Variants of an antibody Fv against a DUF5615 domain-containing protein

The target was a DUF5615 domain-containing protein from Caulobacteraceae: MKFLVDAQLPPSLAQWLRGKGHEADHVISVAALDAPDAVIWDLAIQNDYVIVTKDRDFVEWARSRRPRARIVWVRLGNMRREVLEARMDQAWPELERALASLVSVIEVGR

The starting Fv, with heavy and light chains each numbered sequentially, was: VH: QVQLVQSGAEVKKPGASVKVSCKGSGYDFTYSYMHWVRQAPGQRLEWIGEIYAKLRITKYNQKFKGRVTLTVDISASTAYMELSSLRSEDTAVYYCARFPYLVPEFYTIWGQGTLVTVSS VL: DVVMTQSPLSLPVTPGEPASISCRSSQSLLKNNGNIYLNWYLQKPGQSPQLLIYGVSTRASGVPDRFSGSGSGTDFTLKISRVEAEDVGVYYCMQRHGNTYTFGQGTKVEIK

Backbone model:
Amino acid sequence: MKFLVDAQLPPSLAQWLRGKGHEADHVISVAALDAPDAVIWDLAIQNDYVIVTKDRDFVEWARSRRPRARIVWVRLGNMRREVLEARMDQAWPELERALASLVSVIEVGR
Amino acid sequence: QVQLVQSGAEVKKPGASVKVSCKGSGYDFTYSYMHWVRQAPGQRLEWIGEIYAKLRITKYNQKFKGRVTLTVDISASTAYMELSSLRSEDTAVYYCARFPYLVPEFYTIWGQGTLVTVSS
Amino acid sequence: DVVMTQSPLSLPVTPGEPASISCRSSQSLLKNNGNIYLNWYLQKPGQSPQLLIYGVSTRASGVPDRFSGSGSGTDFTLKISRVEAEDVGVYYCMQRHGNTYTFGQGTKVEIK
Repeated sequence: MKFLVDAQLPPSLAQWLRGKGHEADHVISVAALDAPDAVIWDLAIQNDYVIVTKDRDFVEWARSRRPRARIVWVRLGNMRREVLEARMDQAWPELERALASLVSVIEVGR
Repeated sequence: QVQLVQSGAEVKKPGASVKVSCKGSGYDFTYSYMHWVRQAPGQRLEWIGEIYAKLRITKYNQKFKGRVTLTVDISASTAYMELSSLRSEDTAVYYCARFPYLVPEFYTIWGQGTLVTVSS
Repeated sequence: DVVMTQSPLSLPVTPGEPASISCRSSQSLLKNNGNIYLNWYLQKPGQSPQLLIYGVSTRASGVPDRFSGSGSGTDFTLKISRVEAEDVGVYYCMQRHGNTYTFGQGTKVEIK
């Protein structure tokens, strides 16, 4: 799968996803740092990204729009990157199973 | 309002090049894709390629690779399509277009078309 | 390359009657993410194409509800429940698969 990690999450999360055997980019590498959410959404549709984000706006769009980007919604609060990656490792078995399905929004930390 | 305004009709000889311009207004040109599509007389619409303006990342229909170049001038909100080594088969109306997905009904728009005639 | 085949290529209609246009792809358009990038356009005489339907079945804003889209996999249909004189023109399906966009041949709808 191919992931786009939003600006509010660290670039190391894209590296973590690559370590799981996926393609992943952080927004900084494919758009401007301050790119509007609409731009990120359009890029995801154009390039078949799954968006990894803390932002509820993407979740609402994924529920109401076709075609849509799929969303990994990170609800873990603010934390150091090492703690974030450890929590993502713990969630990975369920996240991977959900990614194999066609579920449009996958919550992590709820 | 969102608008795409193209340069005027052109007549070219085989072997020449043509450069069609497309000025966008009423939207954020910098963070947008521009697509190019042509329609030869009596033929289907044919996608030529796309450019993402901010990073100037291009993708081309393989049929045109090597002959087409897509560029932008962000300060002028203008996209360009240049087609080289023209043949009579390249006679067509050339369109620029936007295909956004978030609000497609408001921002899916085509330019008025530019007739390019290639004749010996 | 994905080939899009429209049927019929010419469709003479009587106003008030239904019309149906078929579009078939050479391979499934269903993406692993569950999306199908299939749109319908109308090109009225002397005009640029305009969007009617996107994402198989979603009407664009301002498009009358007499237009509907359906389909899955390789087979897609545009229906006009009651044709009006303003509906004449050439109808195109368009798909996106991978990094390329492909149009059908077009279906010319005209009044008998």

All structures and changes in binding described here were predicted, not measured.

1. Heavy Y52->D replaced a CDR-H2 tyrosine that grazed target V30, A31 and V39. Owing to this change, the modelled complex weakened, and the start remained the running best. The mutant could not be placed reliably, but a carboxylate probably suited this nonpolar patch poorly.

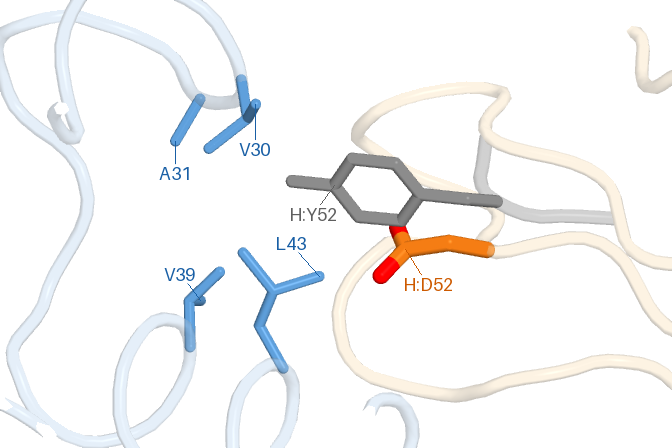
Heavy Y52->D near target V30, A31, V39 and L43, with the old side chain gray, the new one orange and the target residues blue. Here and below, any dashes link polar atoms that lie close in one sampled model; the description keeps to bonds found in a majority of the models.

2. Light N35->Q lengthened a CDR-L1 amide that rested on target P67 and hydrogen-bonded to the R68 backbone. Introduced into the binder, it compromised predicted affinity and was dropped. The binding geometry was uncertain; the extra methylene may have pushed the amide past its partner.

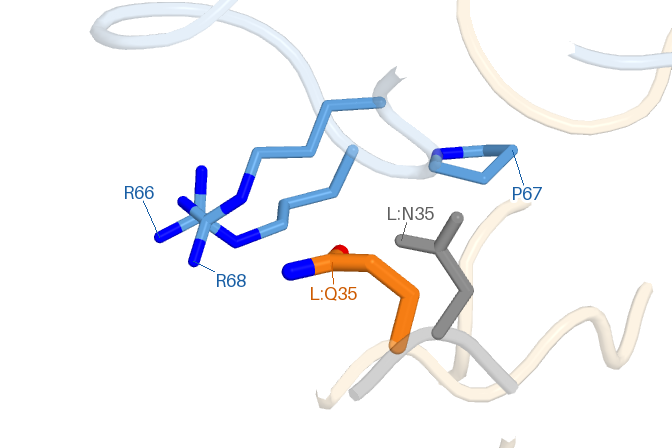
Light N35->Q, laid onto the earlier pose, with target R66, P67 and R68.

3. Heavy Y101->L/light Y101->Q replaced a CDR-H3 ring lying against target I45 and Q46 and a CDR-L3 ring without a lasting contact. The pair lowered computed affinity and was discarded. No dependable pose emerged. Loss of the heavy-chain ring was a plausible cause, although neither change was tested alone.

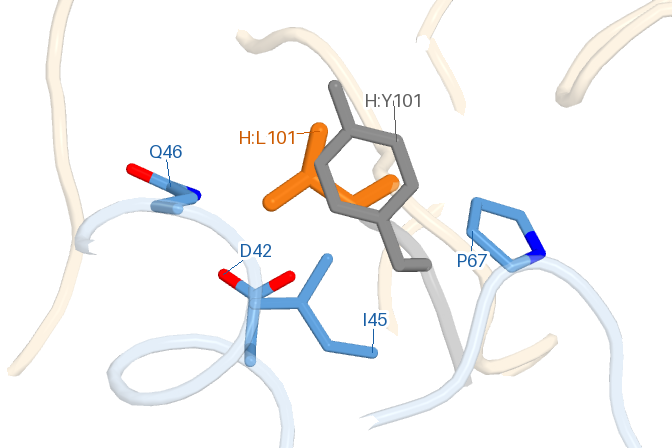
Heavy Y101->L with target D42, I45, Q46 and P67.

4. Heavy Y33->F/light Y37->I altered a CDR-H1 tyrosine touching target L43 and a CDR-L1 tyrosine that touched target I45 and hydrogen-bonded to D48. Predicted affinity increased, and this mutant became the running best. Both new residues kept the packing, while heavy I57 gained target V30 and heavy Y31 lost target V39. Nonpolar side chains apparently served well enough to outweigh the lost hydrogen bond.

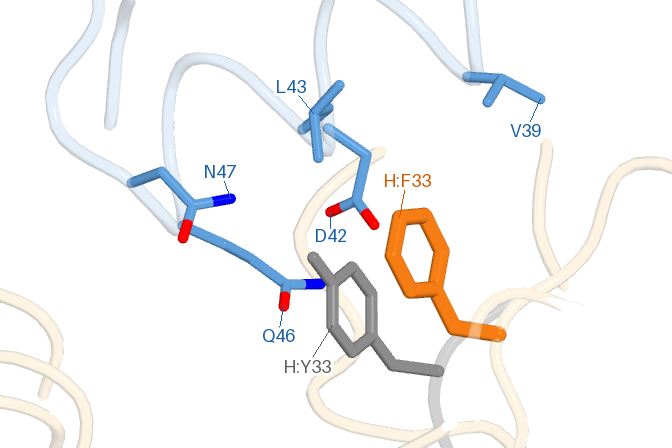
Heavy Y33->F with target V39, D42, L43, Q46 and N47.

5. Heavy Y52->M removed a ring that now lay against target A31 and V39 and hydrogen-bonded to the A31 backbone. With methionine in place, the binder was predicted to roughly match the running best, which was retained. Methionine touched only A31, but new contacts elsewhere may have compensated: heavy Y31 met target V39, heavy Y101 met target D42, and heavy E50 hydrogen-bonded to target Q46.

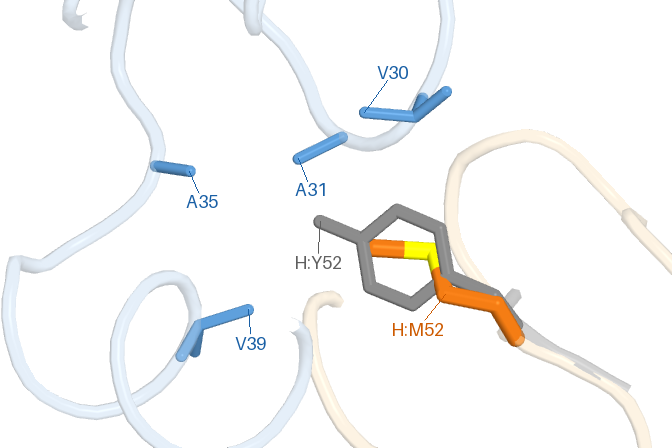
Heavy Y52->M with target V30, A31, A35 and V39.

6. Heavy K54->R exchanged a CDR-H2 lysine resting on target A32. The model suggested that this left affinity far lower than before, so lysine stayed. Arginine formed a salt bridge with target D42, and the binder sat differently. The new bridge probably came at the expense of a better overall fit.

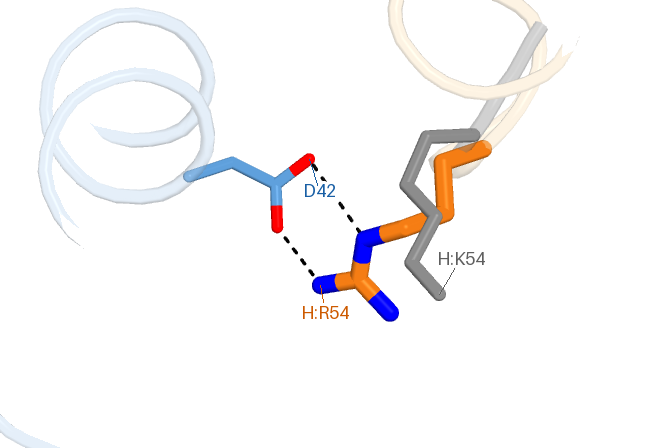
Heavy K54->R with target D42, the old binder laid onto the new pose.

7. Heavy V103->P/light N33->D changed a CDR-H3 valine packed against target W41 and a CDR-L1 asparagine skimming target D48, R68, R70 and L102. Owing to these changes, the predicted complex weakened, and neither was kept. Proline only brushed target A38, and aspartate lay close to target D48. Lost packing and charge repulsion could both have contributed.

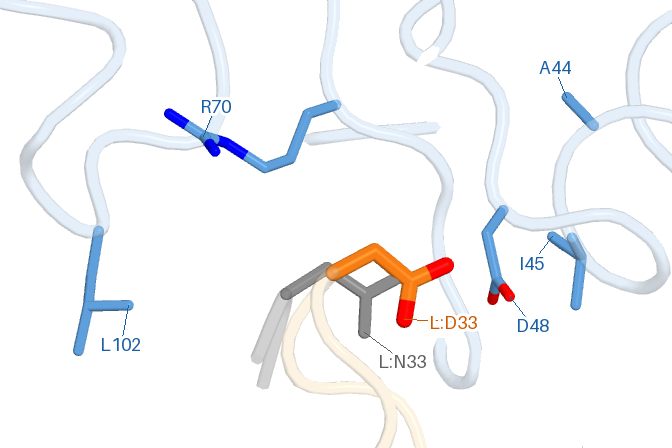
Light N33->D with target A44, I45, D48, R70 and L102.

8. Heavy L55->D replaced a CDR-H2 leucine covering target V30 and A31. Once introduced, it severely compromised computed affinity and was rejected. Aspartate scarcely reached V30, and heavy Y52 lost its bond to the target A31 backbone. A short, charged side chain was presumably a poor cover for this hydrophobic surface.

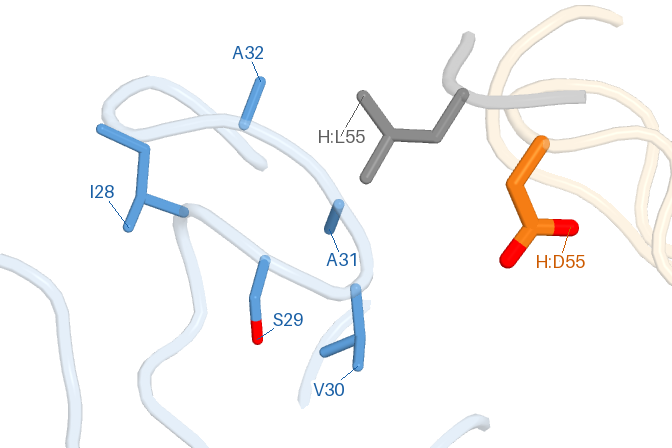
Heavy L55->D with target I28 through A32.

9. Heavy P100->A changed a CDR-H3 proline in slight contact with target D42 and Q46. This raised predicted affinity and was carried forward. Alanine touched those residues just as lightly, but its neighbors gained: the heavy F99 backbone hydrogen-bonded to target Q46, heavy Y101 reached target P67, and heavy V103 reached target W61. Removing proline's backbone constraint probably let the loop settle.

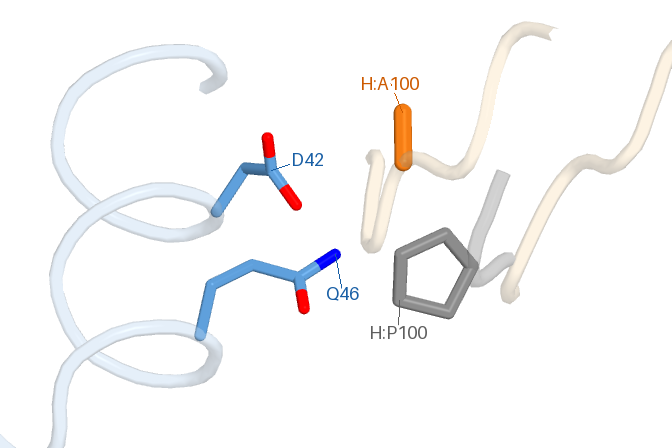
Heavy P100->A with target D42 and Q46, the old binder laid onto the new pose.

10. Light R96->Y/light Y101->L altered two CDR-L3 residues. The arginine lay against target Q46 and hydrogen-bonded to its backbone and to N47, while the tyrosine now bonded to Q46. Relative to the running best, modelled affinity decreased, and the pair was dropped. Light Y96 kept only the packing, leucine made no stable contact, and light K31 lost its salt bridge to target D48. New contacts elsewhere, including heavy V103 against target R65, apparently did not repay these polar losses.

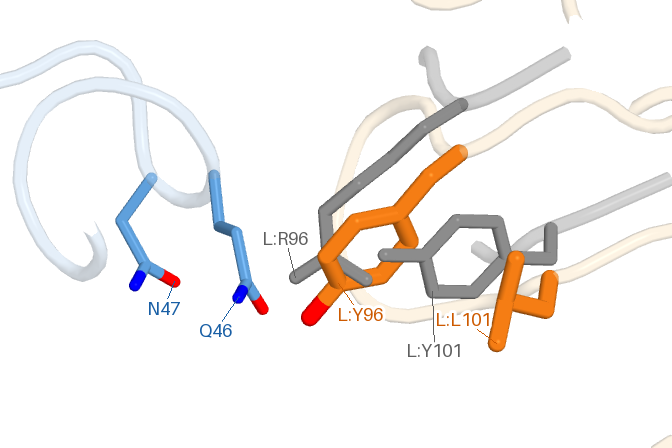
Light R96->Y/light Y101->L with target Q46 and N47.

11. Light K31->Y/light R96->D replaced the lysine paired with target D48 and the arginine bonded to target Q46 and N47. With both in place, the binder was predicted to fall far short of the running best, which stood. No trustworthy pose was found. Removing two positive charges and adding a negative one near target D48 was probably unfavorable.

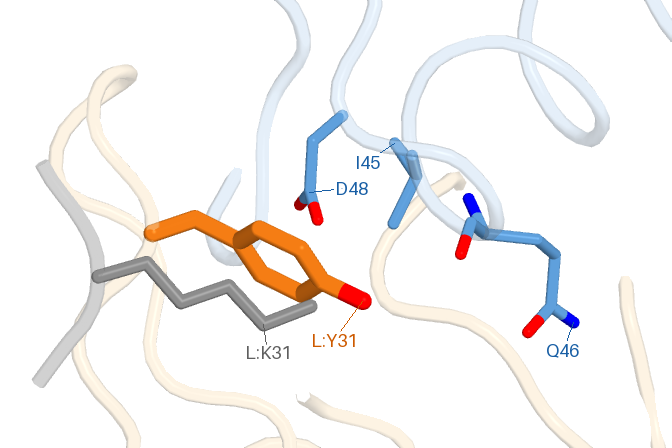
Light K31->Y, laid onto the earlier pose, with target I45, Q46 and D48.

12. Heavy Y101->F/light Y54->H changed the ring lying on target I45, Q46 and P67 and a framework tyrosine grazing target R66 and P67. The model suggested that affinity stayed about where it was, and the pair was not adopted. Phenylalanine kept a backbone hydrogen bond to target D42 and packed against D42, I45 and Q46; histidine brushed R66. Heavy L102 gained contacts as heavy F99 and V103 lost some. The heavy Y101 hydroxyl therefore seemed dispensable.

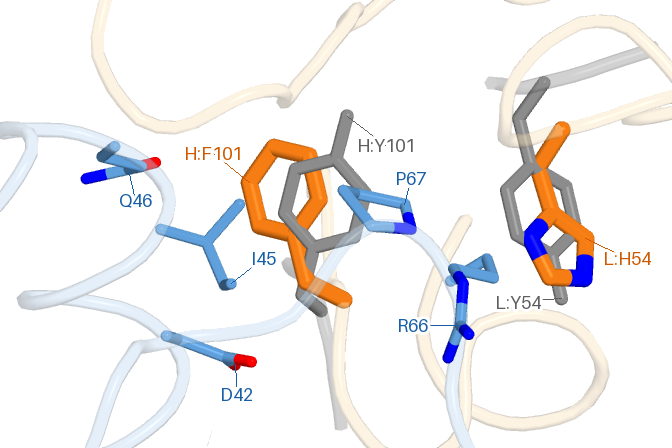
Heavy Y101->F/light Y54->H with target D42, I45, Q46, R66 and P67.

13. Light I37->Y put the starting tyrosine in place of an isoleucine that now only skimmed target I45. Owing to this change, the modelled complex weakened greatly, so isoleucine stayed. Tyrosine packed against I45 and hydrogen-bonded to its backbone and to target D48, so the contacts did not explain the loss. Its bulk may have hindered close approach elsewhere.

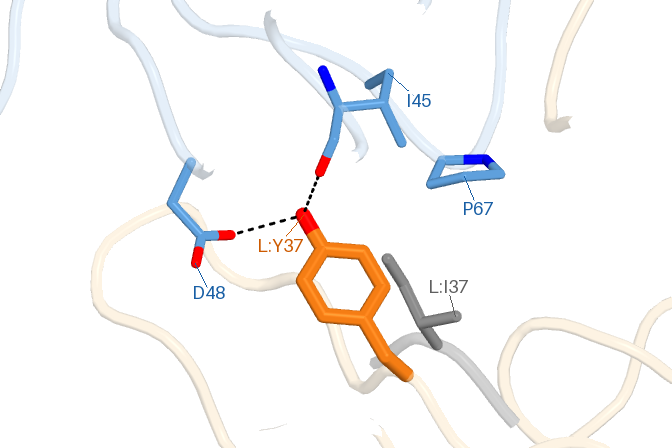
Light I37->Y with target I45, D48 and P67.

14. Heavy Y52->F/light N33->S removed the hydroxyl bonded to the target A31 backbone and shortened a residue whose own backbone bonded to target R68. Introduced together, they compromised predicted affinity and were set aside. Phenylalanine still lay on target A31 and V39, while serine bonded to target D48 and light K31 lost its salt bridge there. Since mutant 5 had tolerated losing the hydroxyl, the broken bridge was perhaps the likelier cause.

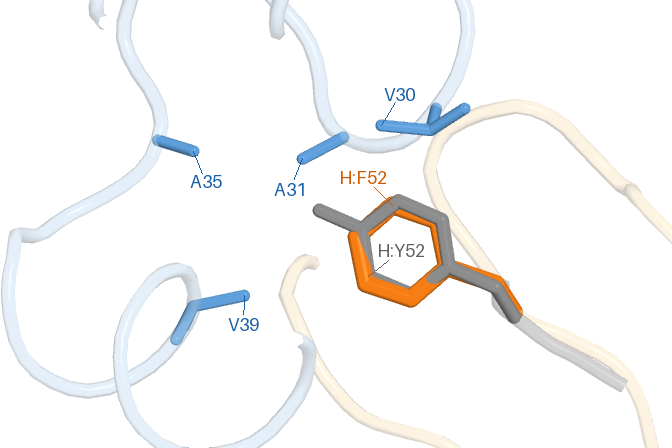
Heavy Y52->F with target V30, A31, A35 and V39.

15. Heavy I57->E/light R96->K replaced a CDR-H2 isoleucine touching target V30 and the arginine bonded to target Q46 and N47. The pair raised computed affinity and became the running best. Glutamate had no persistent partner, and lysine kept only the bond to the Q46 backbone. The contacts did not account for the gain, and neither change could be credited alone.

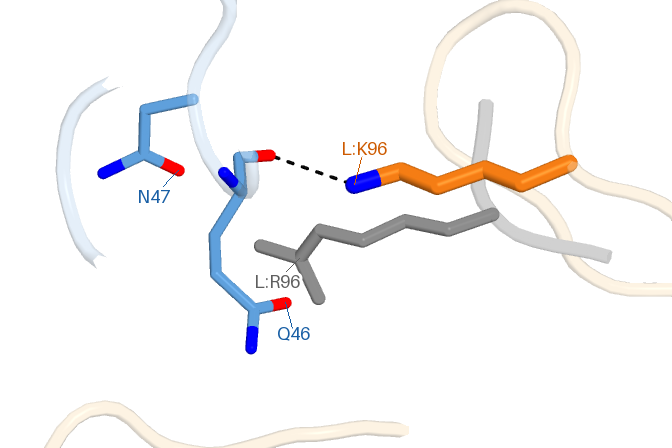
Light R96->K with target Q46 and N47.

16. Heavy F99->I/heavy V103->D changed a residue whose backbone bonded to target Q46 and the valine resting on target W61. Against the running best, predicted affinity decreased, and neither was retained. Isoleucine preserved the bond, but aspartate found no stable partner and heavy P104 lost its backbone bond to target R65. Although heavy L102 gained packing, a charge probably suited this tryptophan-bearing surface poorly.

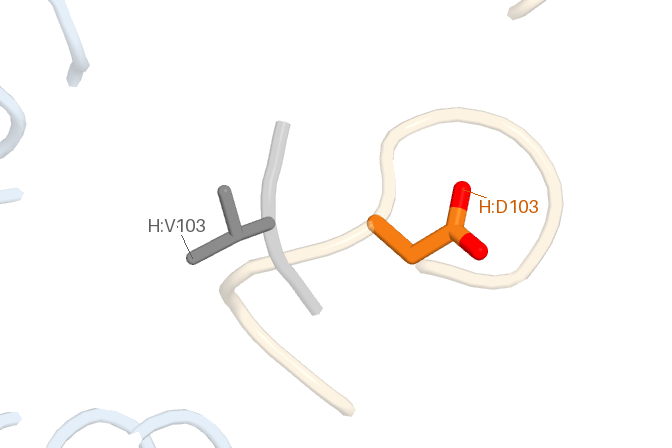
Heavy V103->D, the old binder laid onto the new pose, with no target residue close enough to draw.

17. Heavy Y52->T/heavy L55->R replaced the tyrosine, now touching target L43 and bonded to the V30 backbone, and the leucine on V30. With these in place, the binder was expected to trail the running best by a wide margin, and both were rejected. Threonine made no lasting contact, while arginine still lay on V30. Shortening one side chain and charging the other likely spoiled the hydrophobic fit.

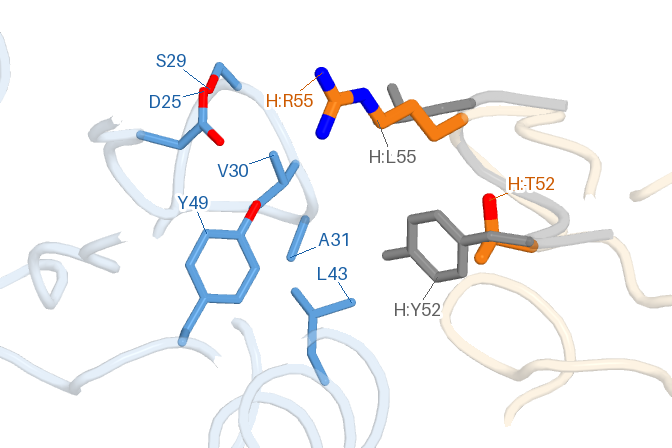
Heavy Y52->T/heavy L55->R with target D25, S29, V30, A31, L43 and Y49.

Mutant 15 was the overall best, with predicted binding far better than the start and a confidently modelled interface. It carried heavy Y33->F/heavy I57->E/heavy P100->A/light Y37->I/light R96->K: VH: QVQLVQSGAEVKKPGASVKVSCKGSGYDFTYSFMHWVRQAPGQRLEWIGEIYAKLRETKYNQKFKGRVTLTVDISASTAYMELSSLRSEDTAVYYCARFAYLVPEFYTIWGQGTLVTVSS VL: DVVMTQSPLSLPVTPGEPASISCRSSQSLLKNNGNIILNWYLQKPGQSPQLLIYGVSTRASGVPDRFSGSGSGTDFTLKISRVEAEDVGVYYCMQKHGNTYTFGQGTKVEIK

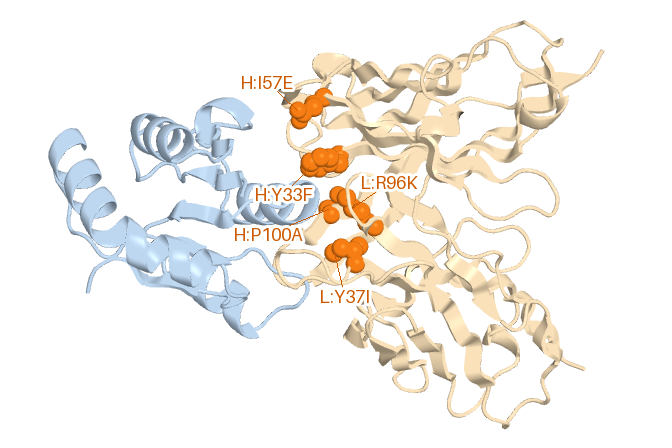
The final complex, with the target pale blue, the binder pale orange and the side chains that differ from the start as orange spheres.

For this target, the predictions favored large, uncharged side chains over V30, A31, V39 and L43, supplied by heavy Y31, F33, Y52 and L55. In CDR-H3 they favored alanine over proline at heavy 100 and, judging from paired changes, an aromatic ring at heavy 101 against target I45 and Q46 and valine at heavy 103 against target W61. Isoleucine was strongly preferred to tyrosine at light 37, despite tyrosine's hydrogen bonds.

The polar part of the site favored hydrogen-bond donors and positive charge: light K31 for target D48, heavy K59 for target N47, light K96 for the target Q46 backbone, and light N35 for the target R68 backbone. The predictions argued against aspartate on the hydrophobic patches or beside target D48, against breaking the light K31 salt bridge, and against even the conservative changes heavy K54->R and light N35->Q.